Nanobody variants against nucleoside 2-deoxyribosyltransferase

The starting design was a 118-residue nanobody that sat against a patch of helices and loops on nucleoside 2-deoxyribosyltransferase, using all three of its binding loops (CDRs) and part of its framework. Every structure and binding outcome here was computed, and none was measured.

Target sequence: MAVYLAGPDVFLPDPAGRAAALKSVCARHGLRGVSPLDALDGGDPAGWAALPEPLRIARRNEAHIAACAGLIANLTPFRGPSADVGTVFELGFMRALGRPVFGWSNAAQPFAARTLGFLGEAAAPDGQGGWRDGEGLLVEAFTLPAGGALADNLMVDGAVHASGGHLVVRDIRPASRWTDLAAFEHVVQLAAAALVL

Starting nanobody: EVQLVESGGRLVRTGGSLRLSCAASGSNVRLDRSGWFRQAPGKEREVVALIYNAKSYTWHADFVKGRFTISRDNAKNTVYLQMNSLKPEDTAVYYCAAYSSEVVKTYWGQGTQVTVSS

Here is the predicted structure of the unmutated complex.
């Protein structure tokens, strides 16, 4: 059973080596990992030959997603307080197909707190129990019952929940944020059990 | 409440064919994917085949590949399992299941018995 491996992992110094490592973890749990770096079976359709490269890559990634039973997203905050936007788009695409989506992150700080930390001194209390940034825009502060917290924007956490997937978060030191795969292995283990329905 | 009702299970000879049906009725809740599962006496329940409602995606377990085919009739709100080249090892109770993301719930049928004689 194939799973699409979404994430900013393609931007790492050795993206092919990372893809191989993620696929090895998937294989230990009976899953076939599909990387955005993989060629399509039979290659790209001839009708894409006129497309600029980034648009071809987008089409290829969507074709990979459509051929998978589920999607596992690296939701570790990327160049800001939120996950990579390309990864979030791909997660939403799989969610719309009605297939389970899974997420993992190496940043345990709740999304609201992570956003305030990113803004630093630019964030101020609004006098009404909320926070606003230096442009006066509201900072998202939703919480979950039983002291739970959102890992990212409510649409991300909500997609994982509605799909019947799982979200695994670990508190990994910044120095290991892009190398530690413990959360990934845990979410693969959960996905192997969940993809059978 | 969605109800799933399996039918078509019976005794057949080795090499025979059988089609199972799973009719969904009840509330108008969207079903995202459906599947067939089986459980033989003393064994764990195992997935046989899955069908996703979007893009007509299907998946079959290796032990039934080429012999069984999952399909769906949207007009009848019914999922099928066509079973060909049946073996004694296929003897089990077959269950239909479906998942809805609208209510975050898996629905299960009561099962239908398939017995393959030598």
């Amino acid at each position: 059973m194939a799973v699409y491996l979404a994430g900013p992992d393609v931007f790492l110094p050795d993206p092919a080596g990372r893809a191989a490592a993620l696929k090895s973890v998937c294989a230990r749990h009976g899953l076939r990992g599909v990387s955005p770096l993989d060629a399509l079976d039979g290659g790209d359709p001839a009708g894409w030959a006129a497309l600029p490269e980034p648009l071809r890559i987008a089409r290829r990634n969507e074709a990979h997603i459509a051929a998978c039973a589920g999607l596992i997203a690296n939701l570790t905050p990327f160049r800001g307080p939120s996950a990579d936007v390309g990864t979030v788009f791909e997660l939403g695409f799989m969610r719309a197909l009605g297939r389970p989506v899974f997420g993992w992150s190496n940043a345990a700080q709740p999304f609201a707190a992570r956003t305030l930390g990113f803004l630093g001194e630019a964030a101020a209390p609004d006098g009404q129990g909320g926070w606003r940034d230096g442009e006066g825009l509201l900072v998202e502060a939703f919480t979950l019952p039983a002291g739970g917290a959102l890992a990212d924007n409510l649409m991300v956490d909500g997609a994982v929940h509605a799909s019947g997937g799982h979200l695994v978060v670990r508190d990994i030191r910044p120095a290991s944020r892009w190398t530690d795969l413990a959360a990934f292995e845990h979410v693969v283990q959960l996905a192997a059990a969940a993809l059978v329905l | 409440e969605v109800q799933l009702v399996e039918s078509g299970g019976r005794l057949v000879r080795t090499g025979g064919s059988l089609r199972l049906s799973c009719a969904a009725s009840g509330s108008n809740v969207r079903l995202d994917r459906s599947g067939w599962f089986r459980q033989a006496p003393g064994k764990e329940r195992e997935v046989v085949a899955l069908i996703y409602n979007a893009k007509s995606y299907t998946w079959h377990a290796d032990f039934v590949k080429g012999r069984f085919t999952i399909s769906r009739d949207n007009a009848k709100n019914t999922v099928y399992l066509q079973m060909n080249s049946l073996k004694p090892e296929d003897t089990a109770v077959y269950y239909c299941a479906a998942y809805s993301s609208e209510v975050v719930k898996t629905y299960w049928g009561q099962g239908t018995q398939v017995t393959v004689s030598s």

Residues are numbered sequentially along each chain, without an antibody numbering scheme. In CDR1, Arg30 lay near the target's Arg95, Asp32 rested on its Gly98, and Arg33 lay against its Pro100 and Leu197. In CDR2, Tyr52 and Tyr57 gathered around target Ala69 and Arg99, while Ala54 met target Leu97 and Trp59 met target Met1. The CDR3 residues Tyr99, Ser101 and Val104 covered the target from His161 to Gly164. From the framework, Phe37 and Val47 touched target Val196, with Phe37 also reaching Leu197. This was the first working design, meaning the best so far, on which a candidate was built and against which it was judged.

1. For D32V with Y52L, the model expected binding to fall sharply. Binder Asp32 had rested on target Gly98, and binder Tyr52 had touched target Ala69 and Arg99 while hydrogen-bonding to the Ala69 backbone. Neither new side chain could form hydrogen bonds, but the candidate could not be placed reliably, and the loss could not be assigned to either edit alone.

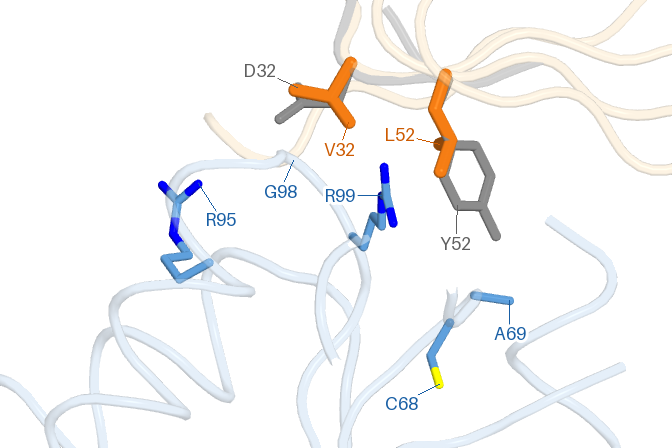
D32V and Y52L overlaid on the earlier pose near target Ala69, Arg95, Gly98 and Arg99, with old side chains gray, new ones orange and target residues blue. The close-ups each come from a single predicted structure, whose polar contacts are dashed; the text goes by what most predictions agree on, which may be fewer bonds.

2. The pair R30I and K55D was predicted to outperform the working design by a wide margin. Ile30 removed a positive charge from beside target Arg95 and made no lasting contact itself. Binder Lys55 had only grazed target Leu97 and Arg99, whereas Asp55 formed a salt bridge with Arg99. Both edits plausibly suited this positively charged patch, though their shares were not separated. The gain came even though binder Tyr52 lost its contacts with target Ala69, and both edits were carried forward.

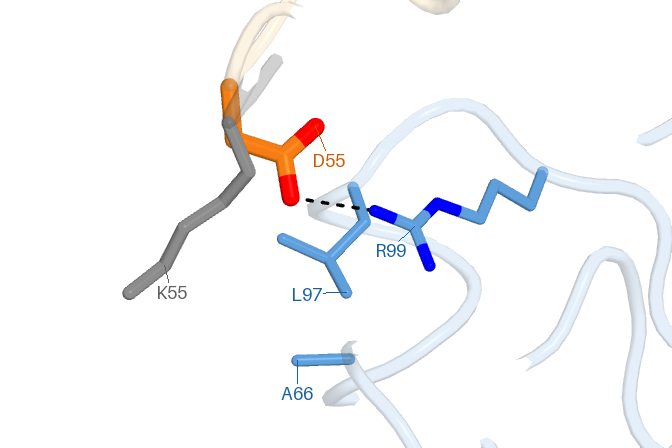
K55D with target Ala66, Leu97 and Arg99.

3. With R33H, predicted affinity declined steeply from the working design. There, binder Arg33 hydrogen-bonded to the target backbone at Gly98 and Ser163, besides lying against Pro100 and Leu197. Histidine, shorter and mostly uncharged, probably could not span those sites, and no dependable pose emerged.

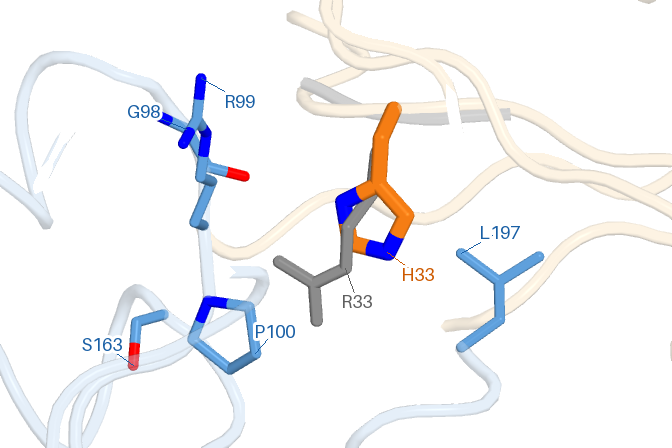
R33H overlaid on the earlier pose, with target Gly98, Pro100, Ser163 and Leu197.

4. For D55L with A98L, binding was expected to drop a long way. Leucine could not keep the salt bridge from binder Asp55 to target Arg99, and the second edit added bulk where binder Ala98 had just brushed target Leu197. Either could have contributed, and the model found no convincing placement.

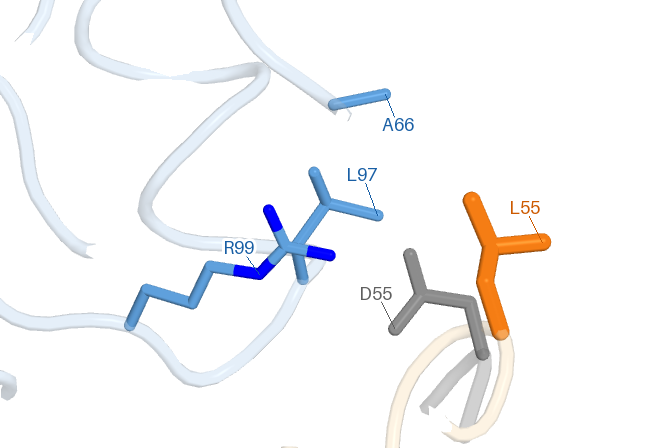
D55L overlaid on the earlier pose, with target Ala66, Leu97 and Arg99.

5. R33K was predicted to fall far short of the working design, and its pose was uncertain. Lysine kept the positive charge, so charge alone seemed insufficient. Arginine's flat guanidinium group can donate hydrogen bonds in several directions, which probably let it hold the backbone at target Gly98 and Ser163 at once.

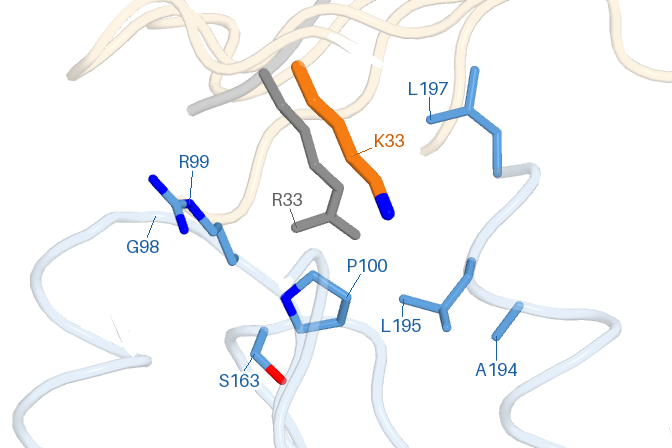
R33K with target Gly98, Pro100, Ser163 and Leu197.

6. W59T brought a decline in predicted affinity. Binder Trp59 had lain against target Met1, while the much smaller threonine only skimmed Met1 and Ala69. The likely cost was the broad nonpolar surface that an indole ring offers a methionine.

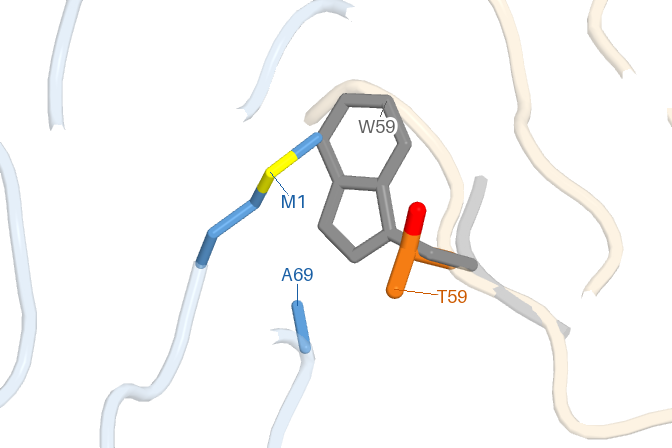
W59T with target Met1 and Ala69.

7. For Y99N, the model expected much weaker binding. Binder Tyr99 had hydrogen-bonded to the backbone of target Ala162 and Gly164 and pressed against Ser163 and Gly164. Asparagine can also hydrogen-bond, but it presumably lacked the reach and flat surface for this job. The candidate had no reliable pose.

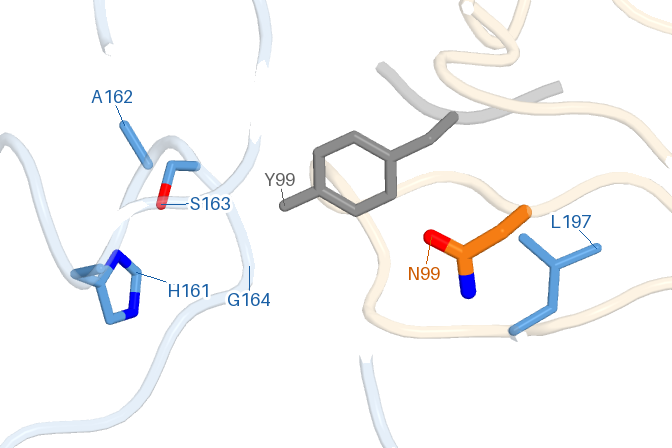
Y99N with target His161, Ala162, Ser163 and Gly164.

8. Y57S was predicted to outperform the working design. Binder Tyr57 had touched target Ala67, Cys68, Ala69 and Arg99, with a hydrogen bond to the Ala67 backbone. Serine exchanged all that for a hydrogen bond to Arg99. A small polar partner for the arginine apparently served better here than a large ring with more contact. Y57S joined R30I and K55D in the working design.

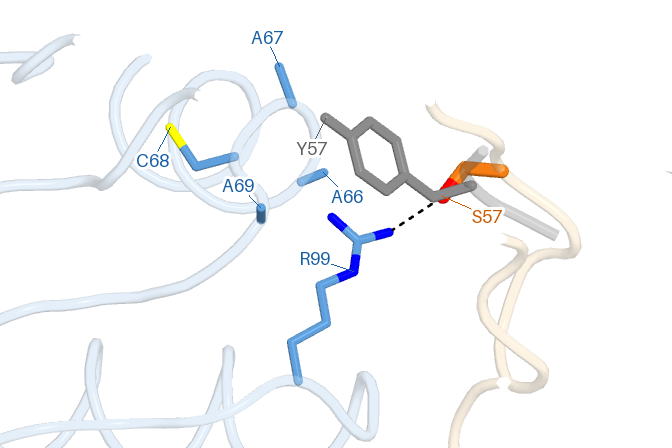
Y57S with target Ala67, Cys68, Ala69 and Arg99.

9. With D32N and Y52F, predicted affinity fell far below that of the working design. In that design, binder Asp32 formed a salt bridge with target Arg95 as well as touching Gly98, and binder Tyr52 leaned on target Arg99. The edits nearly preserved shape while removing a charge and a hydroxyl, yet left no trustworthy pose. Losing the salt bridge was a plausible cause, but D32N was not tested alone.

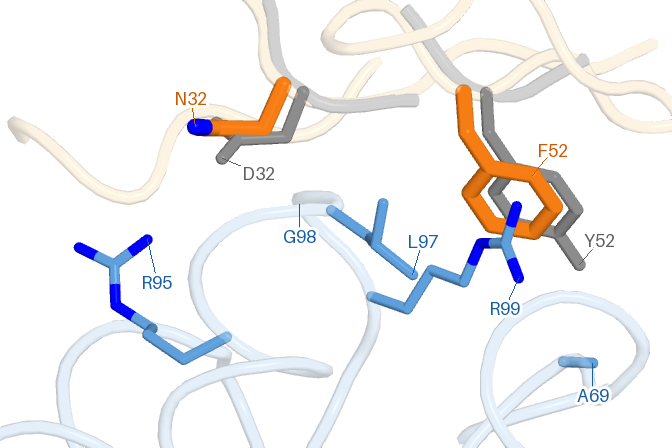
D32N and Y52F with target Ala69, Arg95, Gly98 and Arg99.

10. For Y99S with S101R, the model expected a large fall in binding and could not settle on a pose. Serine was probably too short to reach target Ala162 and Gly164 as binder Tyr99 had. Binder Ser101 had hydrogen-bonded to target Arg95 and touched Ala162, so an arginine there risked both crowding and charge repulsion. The two effects could not be separated.

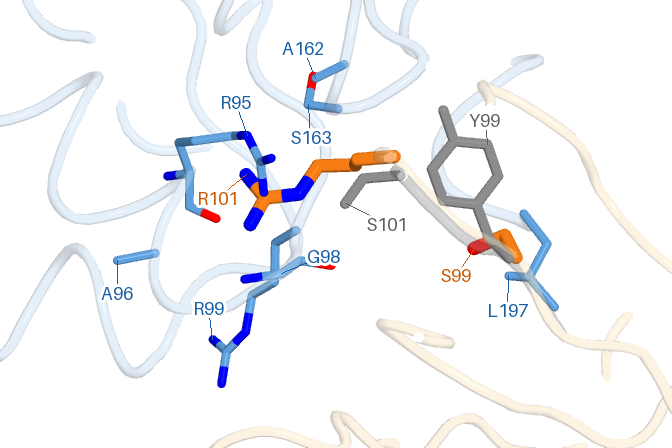
Y99S and S101R overlaid on the earlier pose, with target Arg95, Ala162 and Ser163.

11. A97D was predicted to trail the working design by a wide margin. Binder Ala97 had made only glancing contact with target Leu197, and the candidate lacked a dependable pose, so the contacts explained little. A charge in nonpolar surroundings at the base of CDR3 may have disturbed the interface or the loop itself.

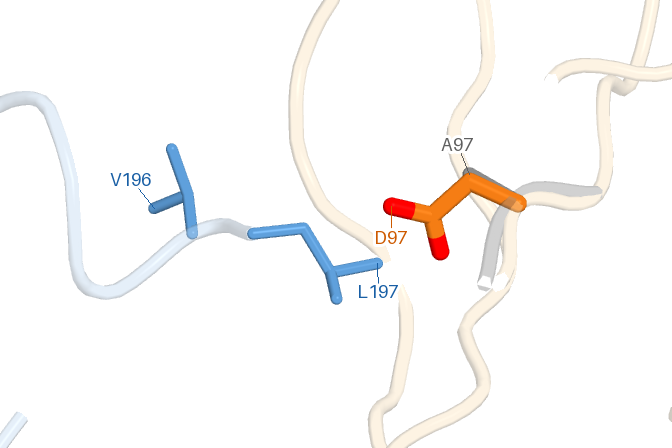
A97D overlaid on the earlier pose, with target Val196 and Leu197.

12. Y52F alone lowered predicted affinity. Phenylalanine kept the tyrosine's contact with target Arg99 and added one with Ala69, so the contacts did not account for the decline. The hydroxyl seemed to help even without a hydrogen bond to the target. The loss was milder than in candidate 9, suggesting that D32N had added to the cost there.

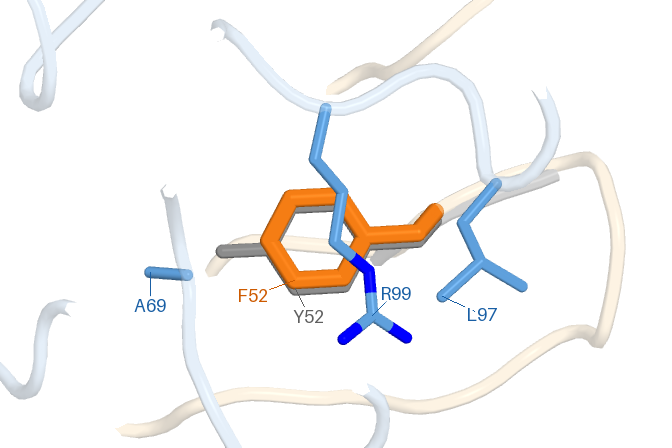
Y52F with target Ala69, Leu97 and Arg99.

13. For Y52E, binding was expected to weaken greatly. Glutamate might in principle have paired with target Arg99, but no credible pose resulted. The ring of binder Tyr52 apparently offered the arginine a surface that another acid could not replace, perhaps because binder Asp55 already supplied the opposite charge.

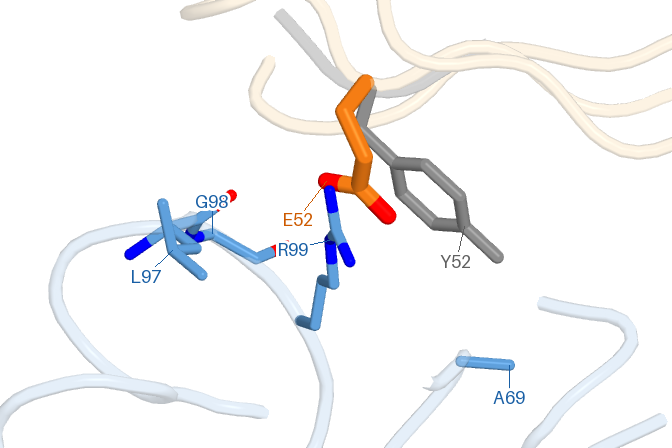
Y52E overlaid on the earlier pose, with target Ala69, Leu97, Gly98 and Arg99.

14. Y52L was predicted to do far worse than the working design. Phenylalanine had stayed against target Arg99, but the leucine candidate could not be placed with confidence. This suggested that binder position 52 needed a flat aromatic ring, and that hydrophobicity alone was not enough.

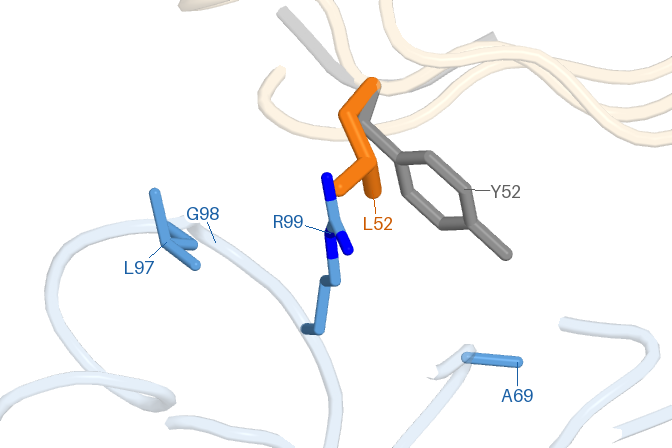
Y52L overlaid on the earlier pose, with target Ala69, Leu97, Gly98 and Arg99.

15. Y52W with Y99F gave a steep decline in predicted affinity. Binder Trp52 touched target Ala69 and Arg99. Binder Phe99 still lay on target Ser163 and Gly164 but, lacking a hydroxyl, lost the backbone hydrogen bonds to Ala162 and Gly164. Binder Asp32 also came away from target Gly98. The missing bonds were a reasonable explanation, though the bulkier tryptophan could have contributed too.

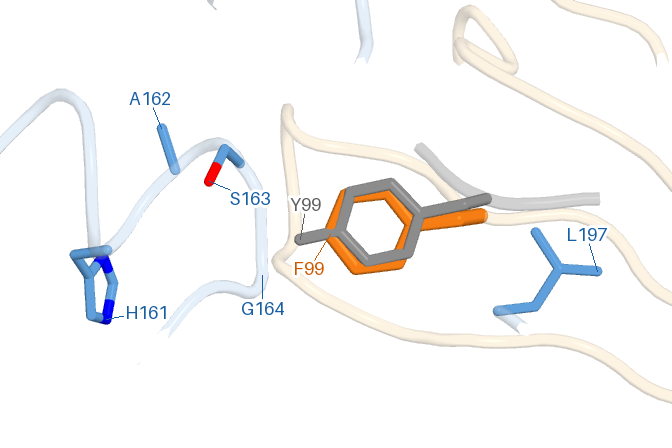
Y99F with target His161, Ala162, Ser163 and Gly164.

16. For S101V, the model expected binding to fall heavily, with no clear pose. Binder Ser101 had sat against target Ala162 and hydrogen-bonded to Arg95. Valine had no hydroxyl for that bond, and its branched side chain may also have been too wide for the space.

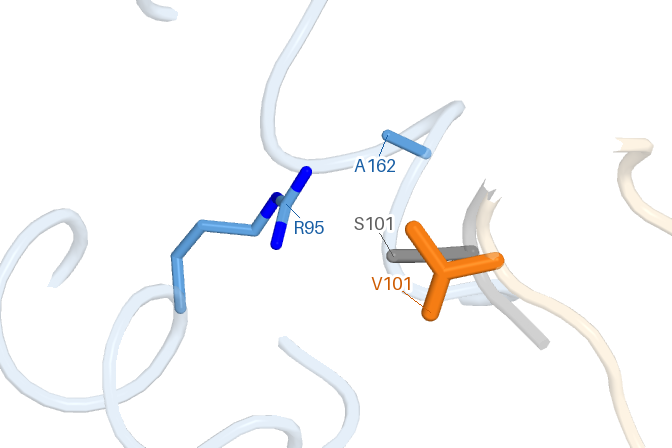
S101V with target Arg95 and Ala162.

17. The pair S34L and A98Y was predicted to underperform the working design. Both binder positions merely grazed target Leu197 before and after, so the added bulk gained no real contact. The contacts did not explain the decline or show which edit caused it.

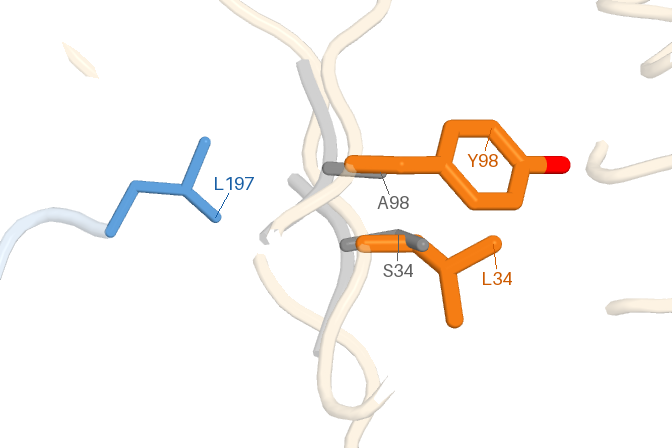
S34L and A98Y with target Leu197.

18. With D55A, predicted affinity dropped far below that of the working design, and the pose became unreliable. This single edit removed the carboxylate that had paired with target Arg99. It agreed with candidate 4 and gave the most direct evidence that this salt bridge mattered.

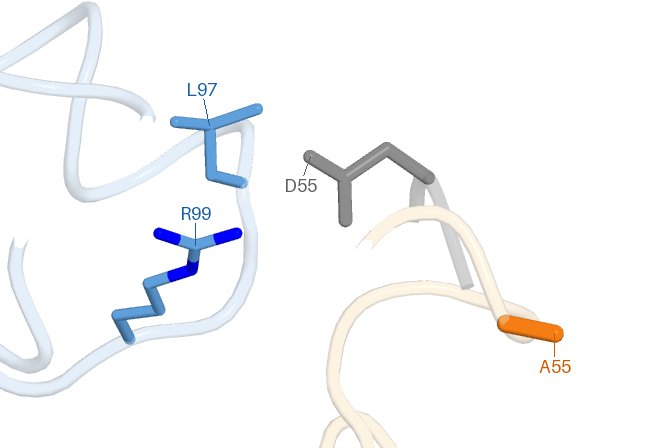
D55A overlaid on the earlier pose, with target Leu97 and Arg99.

The best design overall was candidate 8, which carried R30I, K55D and Y57S. Its predicted binding was far better than that of the starting design, and its interface was modelled with moderate confidence.

Final nanobody: EVQLVESGGRLVRTGGSLRLSCAASGSNVILDRSGWFRQAPGKEREVVALIYNADSSTWHADFVKGRFTISRDNAKNTVYLQMNSLKPEDTAVYYCAAYSSEVVKTYWGQGTQVTVSS

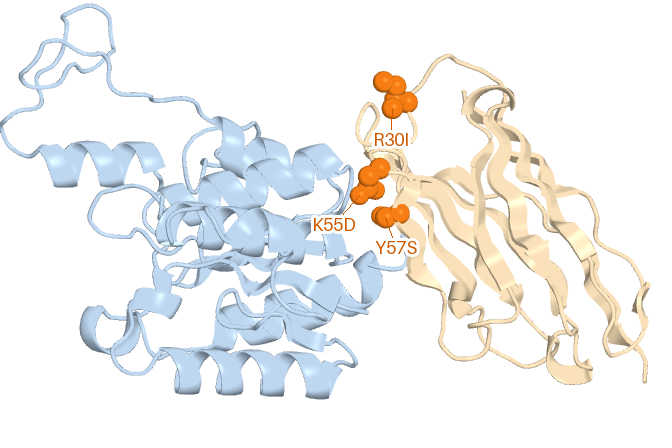
The whole final complex, with the target pale blue, the binder pale orange and the side chains changed by R30I, K55D and Y57S as orange spheres.

The predictions favored a binder that complemented the target's Arg95 and Arg99. Target Arg99 was best served by three kinds of binder side chain: an acid at 55, an aromatic ring at 52, preferably tyrosine, and a small polar serine at 57. Target Arg95 paired with binder Asp32 and Ser101. A neutral residue at binder position 30 also fitted this picture, though positions 30 and 32 were only ever edited alongside others.

The predictions also favored side chains able to reach the target's backbone, namely binder Arg33 and Tyr99, and a large ring at binder position 59 against target Met1. Binder Phe37, Val47, Ala54 and Val104 added nonpolar contacts but were never varied. The changes to avoid, by these predictions, were removing the acids facing the arginines, shortening Arg33 or Tyr99, making Ser101 nonpolar, and adding charge at 97 or bulk at 34 and 98 together near target Leu197. Even swaps as conservative as lysine for Arg33 and phenylalanine for Tyr52 weakened predicted binding.